Changing a minibinder against a CID domain-containing protein

The target is a CID domain-containing protein from Mesangiospermae.

Target sequence: MSNEVFDGPALAEKLSKLNNSQQSIESLSRWCISCRKKAKPIVETWDKFFNSSQREQRISFLYLANDILQNSRRKGSEFVNEFWKVLPGALKLVYENGDEHGKKVATRLVGSLLFCQLPSPSSCLYTSD

Starting binder sequence: PSEEEIERAMEEILEEAKRKEEAGMSPEAIREALQEGLERFIEKYGADAIEELLHEIWFYLNQ

This is the structural model for those sequences.
């Protein structure tokens, strides 16, 4: 586990191989969360690769961001503070450029972020299936 | 859409989800209701509504 040193090239390689499988998303999410003190460069790299990715890859990036946010929330706000700068625009972009599937995914993730980020006993109703 | 319209729509969506939760509905049913509410909201106000809604929520939560 790389606890104090951000390995940008390692992240870049992992992002290039990211896919929609639950294992792929969860594995990279755990890696990012283990490095949460480096949330800023992690999210900046995510944003750079998201914006250069094709439509299907962007969906995987959104799932990753959501998983990171849901699973890092109890450990600190580092990822929330960085993702809020980029994720609203990313979701809008996927919605605008998506087919029916992309629009449904974007809308679902908006709901997940909205409901799971609010202070409430029910705020985590959006658990990953 | 004005900030007031977005706030009102958000409150309505969350209130409906909360009512279903209080009625003991399954997480899946609550998620479906949220999905439907958000779909209607975004269709009415366009994709800009996504960004505006999330910016407002993020600002409020500040976590």
């Amino acid at each position: 586990m790389s606890n104090e040193v951000f390995d940008g090239p390692a992240l870049a390689e992992k992002l290039s191989k990211l896919n929609n499988s639950q294992q792929s998303i969860e594995s990279l999410s755990r890696w990012c969360i283990s490095c949460r003190k480096k949330a800023k460069p992690i999210v900046e790299t995510w944003d750079k690769f998201f914006n250069s990715s094709q439509r299907e890859q962007r969906i995987s990036f959104l799932y990753l961001a959501n998983d990171i946010l849901q699973n890092s929330r109890r450990k600190g706000s580092e990822f929330v503070n960085e993702f809020w700068k980029v994720l609203p625009g990313a979701l809008k972009l996927v919605y605008e450029n998506g087919d029916e599937h992309g629009k449904k995914v974007a809308t679902r993730l908006v709901g997940s972020l909205l409901f799971c980020q609010l202070p409430s006993p029910s705020s985590c109703l959006y658990t990953s299936d | 859409p004005s900030e007031e319209e977005i706030e009102r729509a958000m409150e309505e969506i969350l209130e409906e989800a909360k009512r279903k939760e209080e009625a003991g509905m399954s997480p899946e049913a609550i998620r479906e209701a949220l999905q439907e509410g958000l779909e209607r909201f975004i269709e009415k106000y366009g994709a800009d509504a996504i960004e505006e809604l999330l910016h407002e929520i993020w600002f409020y939560l500040n976590q």

All structures and outcomes here are a model's predictions, plausible but untested by experiment.

Q: What happens when the starting binder, the first baseline, changes from I to M at position 50, in its third helix?

A: Predicted affinity is about the same, so the baseline stays. I50 packs against the target's L91, K92 and Y95, while M50 keeps K92 and Y95 and trades L91 for V110. One hydrophobic side chain seems able to stand in for the other.

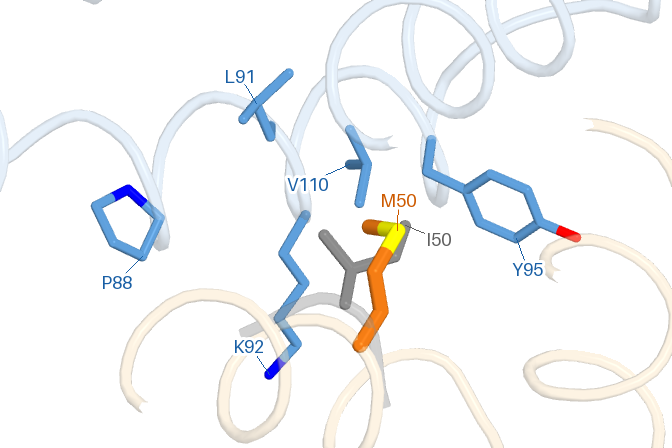
I to M at position 50 near target L91, K92, Y95 and V110, with the old side chain gray, the new one orange and target residues blue. These views use one predicted model apiece and draw its polar contacts as dashes; the discussion ignores those that don't recur across predictions.

Q: How does a variant fare with L to I at positions 34 and 38, in the second helix, and E to H at position 51, in the third?

A: It is predicted to bind worse and is dropped. Both isoleucines keep the leucines' target contacts, I34 adding G111 and L114, and I38 adding T107. H51 still touches target P88 but loses the glutamate's salt bridge to K92. That loss may matter, though the changes cannot be judged separately.

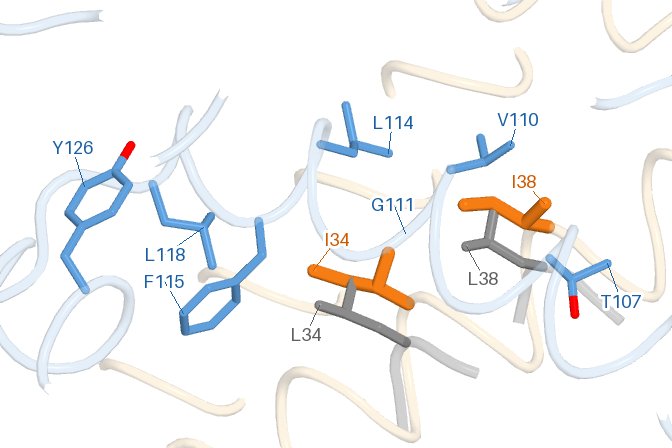
L to I at positions 34 and 38, with target T107, V110, G111, L114 and F115.

Q: What does L to V at position 53, in the third helix, do?

A: The modelled interaction is essentially unchanged, and the baseline stands. L53 only grazes target V110, whereas V53 rests against V110 and L114 as the binder shifts its position. Binder M10 loses target L114, so gains and losses may cancel.

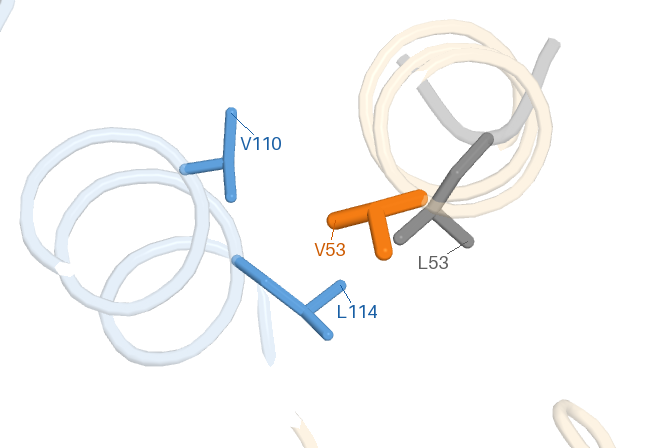
L to V at position 53, with target V110 and L114.

Q: What follows from E to N at position 51 alone?

A: Predicted affinity is much lower, so E51 stays. The shorter, neutral asparagine touches target P88 but neither packs against K92 nor pairs with its charge. Binder I50 also loses target L91 and K92, suggesting that the glutamate helps seat this part of the helix.

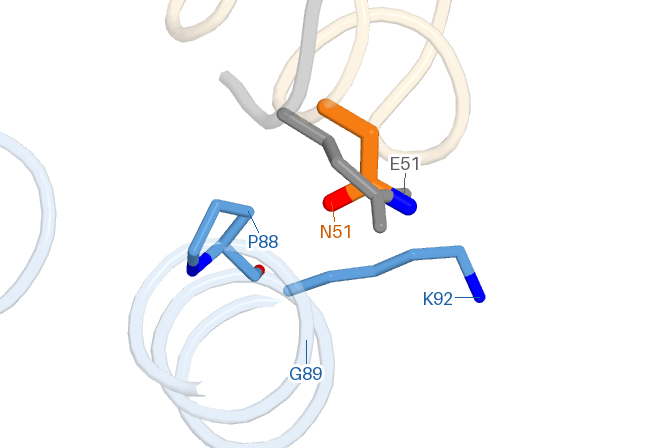
E to N at position 51, with target P88, G89 and K92.

Q: What is the effect of W to F at position 58, further along the third helix?

A: The modelled interaction gets stronger, and this variant becomes the baseline. W58 contacts target L69, W84 and L113. F58 gives up L113 but nestles among L69, V80, F83, W84, L87 and P88. The smaller, wholly nonpolar ring probably fits this hydrophobic pocket more closely.

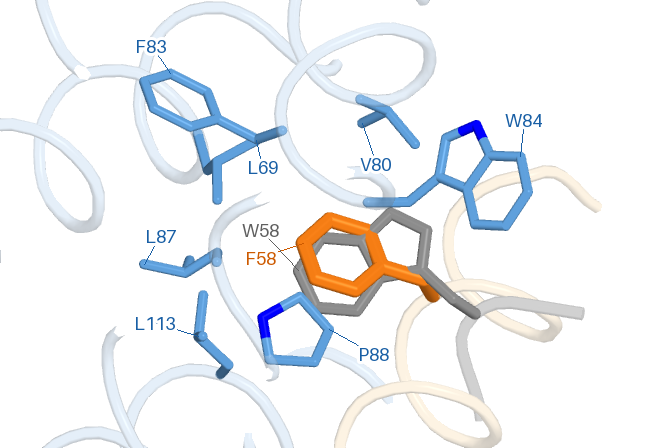
W to F at position 58, with target L69, V80, F83, W84, L87, P88 and L113.

Q: How does Q to E at position 35, in the second helix, turn out?

A: The binder is more likely to bind, by the model, and E35 joins F58 in the baseline. Q35 hydrogen-bonds to the backbone of target T107 and lies against R108 and F115. E35 packs against T107 and R108 and forms salt bridges with K104 and R108. A negative charge on a similar shape appears to suit this positive patch.

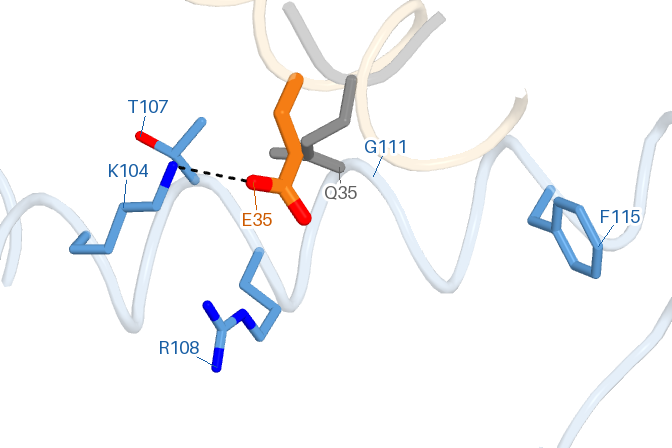
Q to E at position 35, with target K104, T107, R108 and F115.

Q: What comes of combining A to L at position 17, I to V at position 42 and L to D at position 54, one in each helix?

A: This variant is predicted to bind far worse and is discarded. L17 only brushes target L118, which A17 packs against, and V42 keeps the contact with Y95. L54 sits against target P88, L91 and V110, but D54 retains only P88. Putting a charge on that hydrophobic surface is the likeliest cause, although it is not tested alone.

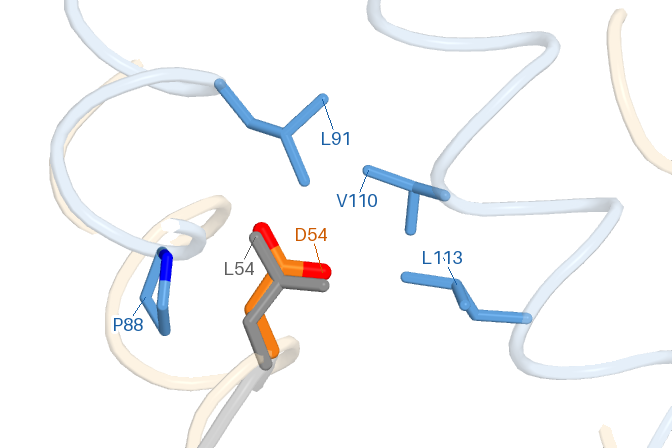
L to D at position 54, with target P88, L91, V110 and L113.

Q: What happens with F to S at position 58?

A: The change is predicted to be harmful, so F58 remains. Of the target pocket that phenylalanine occupies, serine touches only W84. It is presumably too small and polar to replace the ring.

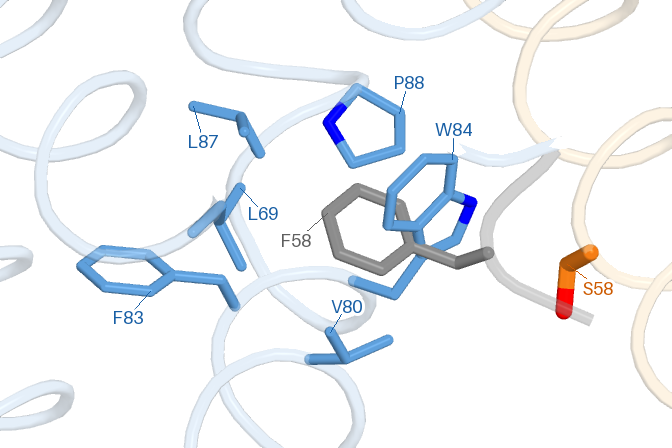
F to S at position 58, with target L69, V80, F83, W84, L87 and P88.

Q: And with F to H at position 58?

A: Predicted affinity is lower, and the baseline again keeps F58. Histidine, like serine, holds on to target W84 but loses L69, V80, F83, L87 and P88. A ring alone seems insufficient: the pocket appears to prefer a nonpolar one of the right size.

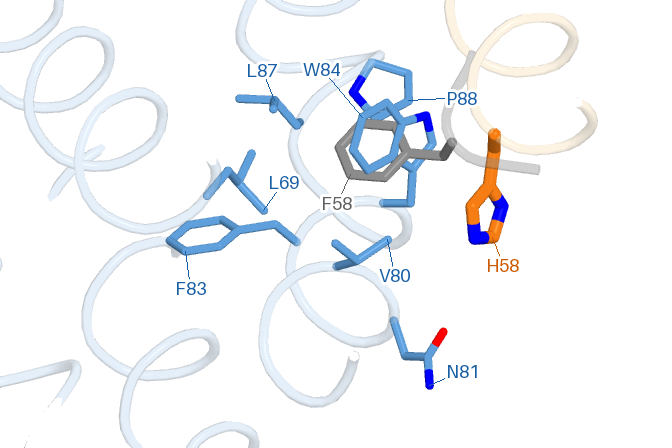
F to H at position 58, with target L69, V80, F83, W84, L87 and P88.

Q: What does E to F at position 51 do?

A: The modelled interaction gets much weaker, and the variant is dropped. In this baseline E51 lies against target P88 and G89, while F51 contacts L91, K92, Y95 and V110 instead. Binder L34 loses target L114 and binder R31 loses F115, so the bulky ring may disturb the wider fit. E51 has no salt bridge to K92 here, so that bond cannot fully explain the preference for glutamate.

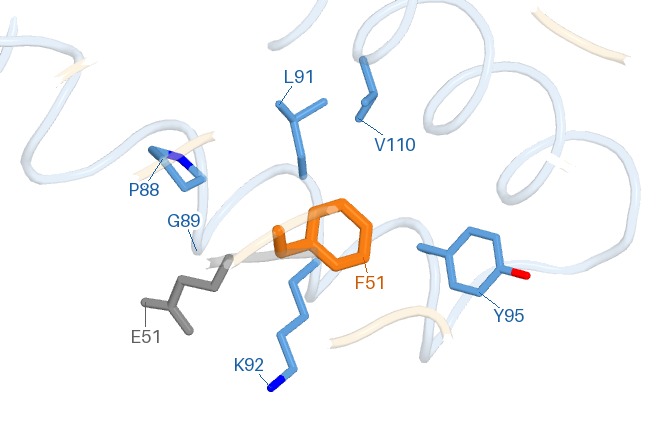
E to F at position 51, with target P88, G89, L91, K92, Y95 and V110.

Q: How does N to R at position 62, near the binder's C-terminus, fare?

A: It is predicted to be harmless but no help, and N62 stays. Both side chains touch target V80, and arginine adds a hydrogen bond to N81. At the edge of the interface, such a bond may be worth little more than one to water.

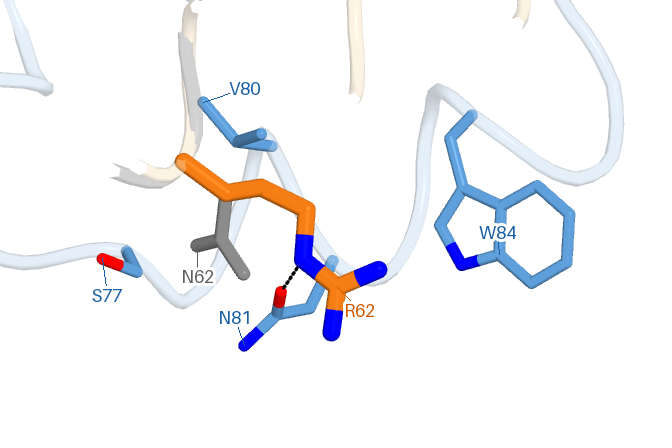
N to R at position 62, with target V80 and N81.

Q: What results from P to Q at position 27, in the second helix, with I to Y at position 57 and N to E at position 62, in the third?

A: This variant is less likely to bind, by the model, and is set aside. Position 27 hardly meets the target either way. Y57 keeps the isoleucine's contacts with target L113 and L114 and adds Q117, while E62 loses V80 and only skims W84. These contacts do not single out a cause.

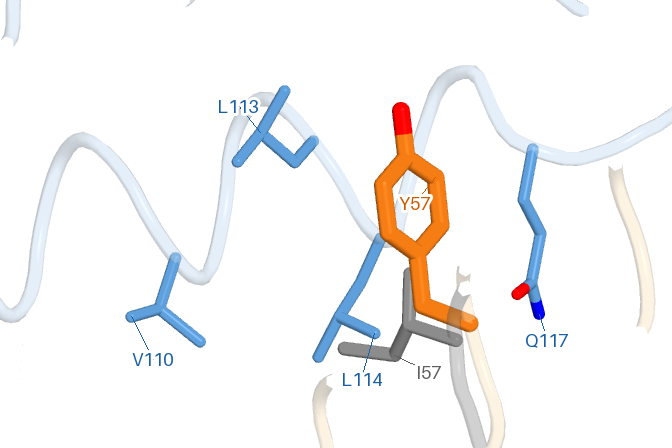
I to Y at position 57, with target V110, L113, L114 and Q117.

Q: What about E to R at position 21, in the first helix?

A: Predicted affinity holds roughly level, so the baseline is kept. E21 only grazes the target loop around L118 and P119. R21 packs against L118 and P121 and hydrogen-bonds to the backbone of P119. Contacts with a possibly mobile loop may count for little.

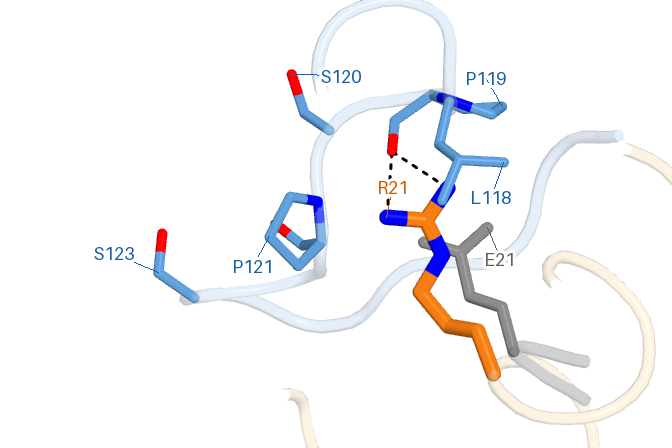
E to R at position 21, with target L118, P119, S120 and P121.

Q: What happens with E to P at position 21, E to Q at position 35 and E to P at position 51?

A: The modelled interaction gets weaker, and none of these changes is kept. P21 has no lasting target contact, while P51 touches target P88 and K92. Q35 swaps the salt bridges with K104 and R108 for hydrogen bonds to T107 and the R108 backbone, undoing an earlier predicted gain. Proline also tends to disrupt helices, so each change could contribute.

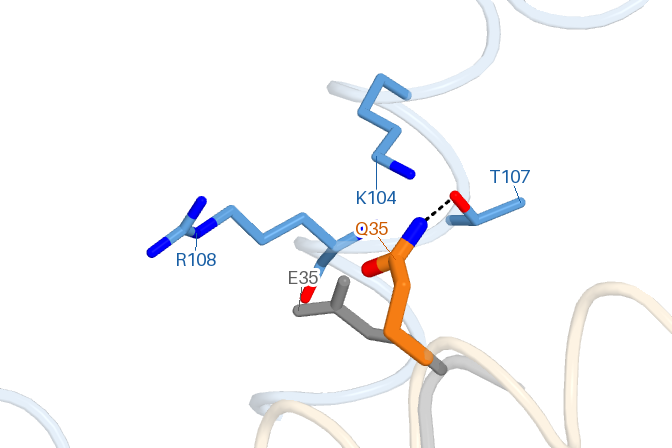
E to Q at position 35, with target K104, T107 and R108.

Q: What is the effect of Y to N at position 60, late in the third helix?

A: The variant is predicted to bind about as well as the baseline, which stays. Y60 is only just in touch with target Q117, and N60 hydrogen-bonds to it. The aromatic ring seems dispensable here.

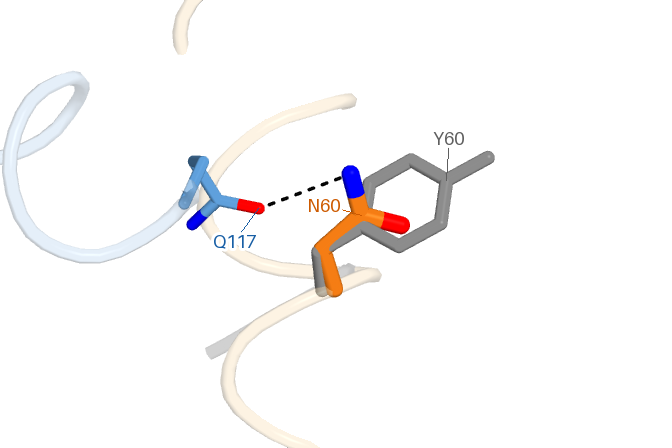
Y to N at position 60, with target Q117.

Q: How does a variant fare with M to R at position 10 and E to Q at position 21, in the first helix, plus H to Y at position 55, in the third?

A: Predicted affinity is higher, and this becomes the baseline. R10 trades the methionine's packing against target L114 for a hydrogen bond to Q117. Q21 moves beyond the glutamate's glancing contact to touch P121 and hydrogen-bond to the P119 backbone. Y55 lies against W84 and P88 as histidine does, but with a larger ring. No change can be credited alone, especially as similar loop contacts from R21 bring no predicted gain.

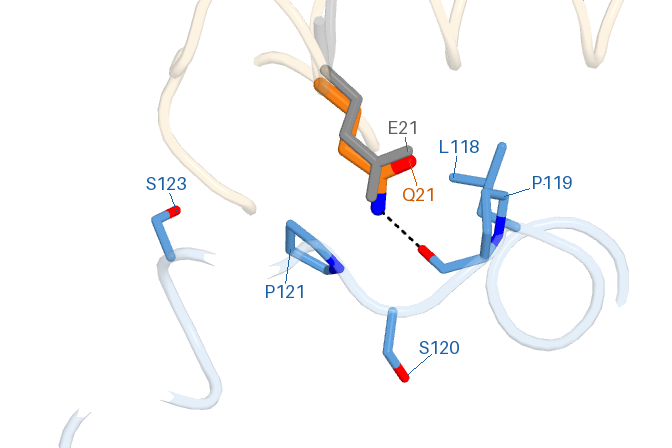
E to Q at position 21, with target L118, P119, S120 and P121.

That variant is the best overall, carrying R10, Q21, E35, Y55 and F58. It is predicted to bind far better than the starting binder, and the model is confident in its interface.

Final binder sequence: PSEEEIERAREEILEEAKRKQEAGMSPEAIREALEEGLERFIEKYGADAIEELLYEIFFYLNQ

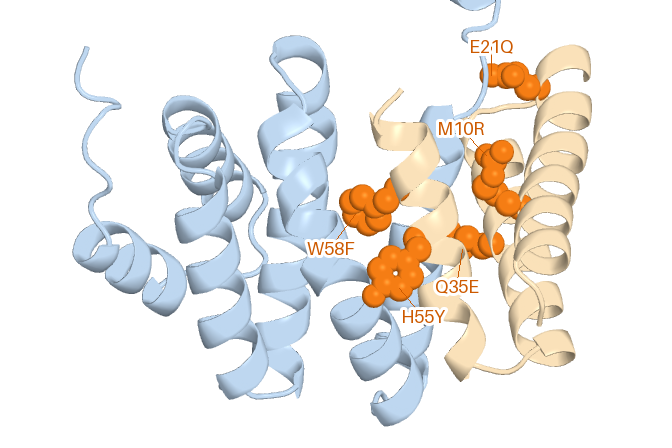
The final complex, with the target pale blue, the binder pale orange and side chains that differ from the start as orange spheres.

The predictions favor a hydrophobic binder face supported by well-placed acidic residues. At binder position 58, phenylalanine suits the target pocket around L69, F83, W84 and L87 better than tryptophan, serine or histidine. Binder L54 covers target P88, L91 and V110, while L14, L34, L38 and I57 extend the nonpolar contact across V110 to L118. Position 50 accepts isoleucine or methionine against target Y95.

Glutamate is favored at binder position 35, facing target K104 and R108, and at position 51, beside P88 and K92. R10, Q21 and Y55 are supported only as a set, and positions 53, 60 and 62 each tolerate a substitution. The predictions argue against small or polar residues at position 58 and against replacing E51, and, less certainly, against a charge at position 54 or proline within the helices. An extra hydrogen bond at the edge of the interface is not, by itself, expected to improve binding.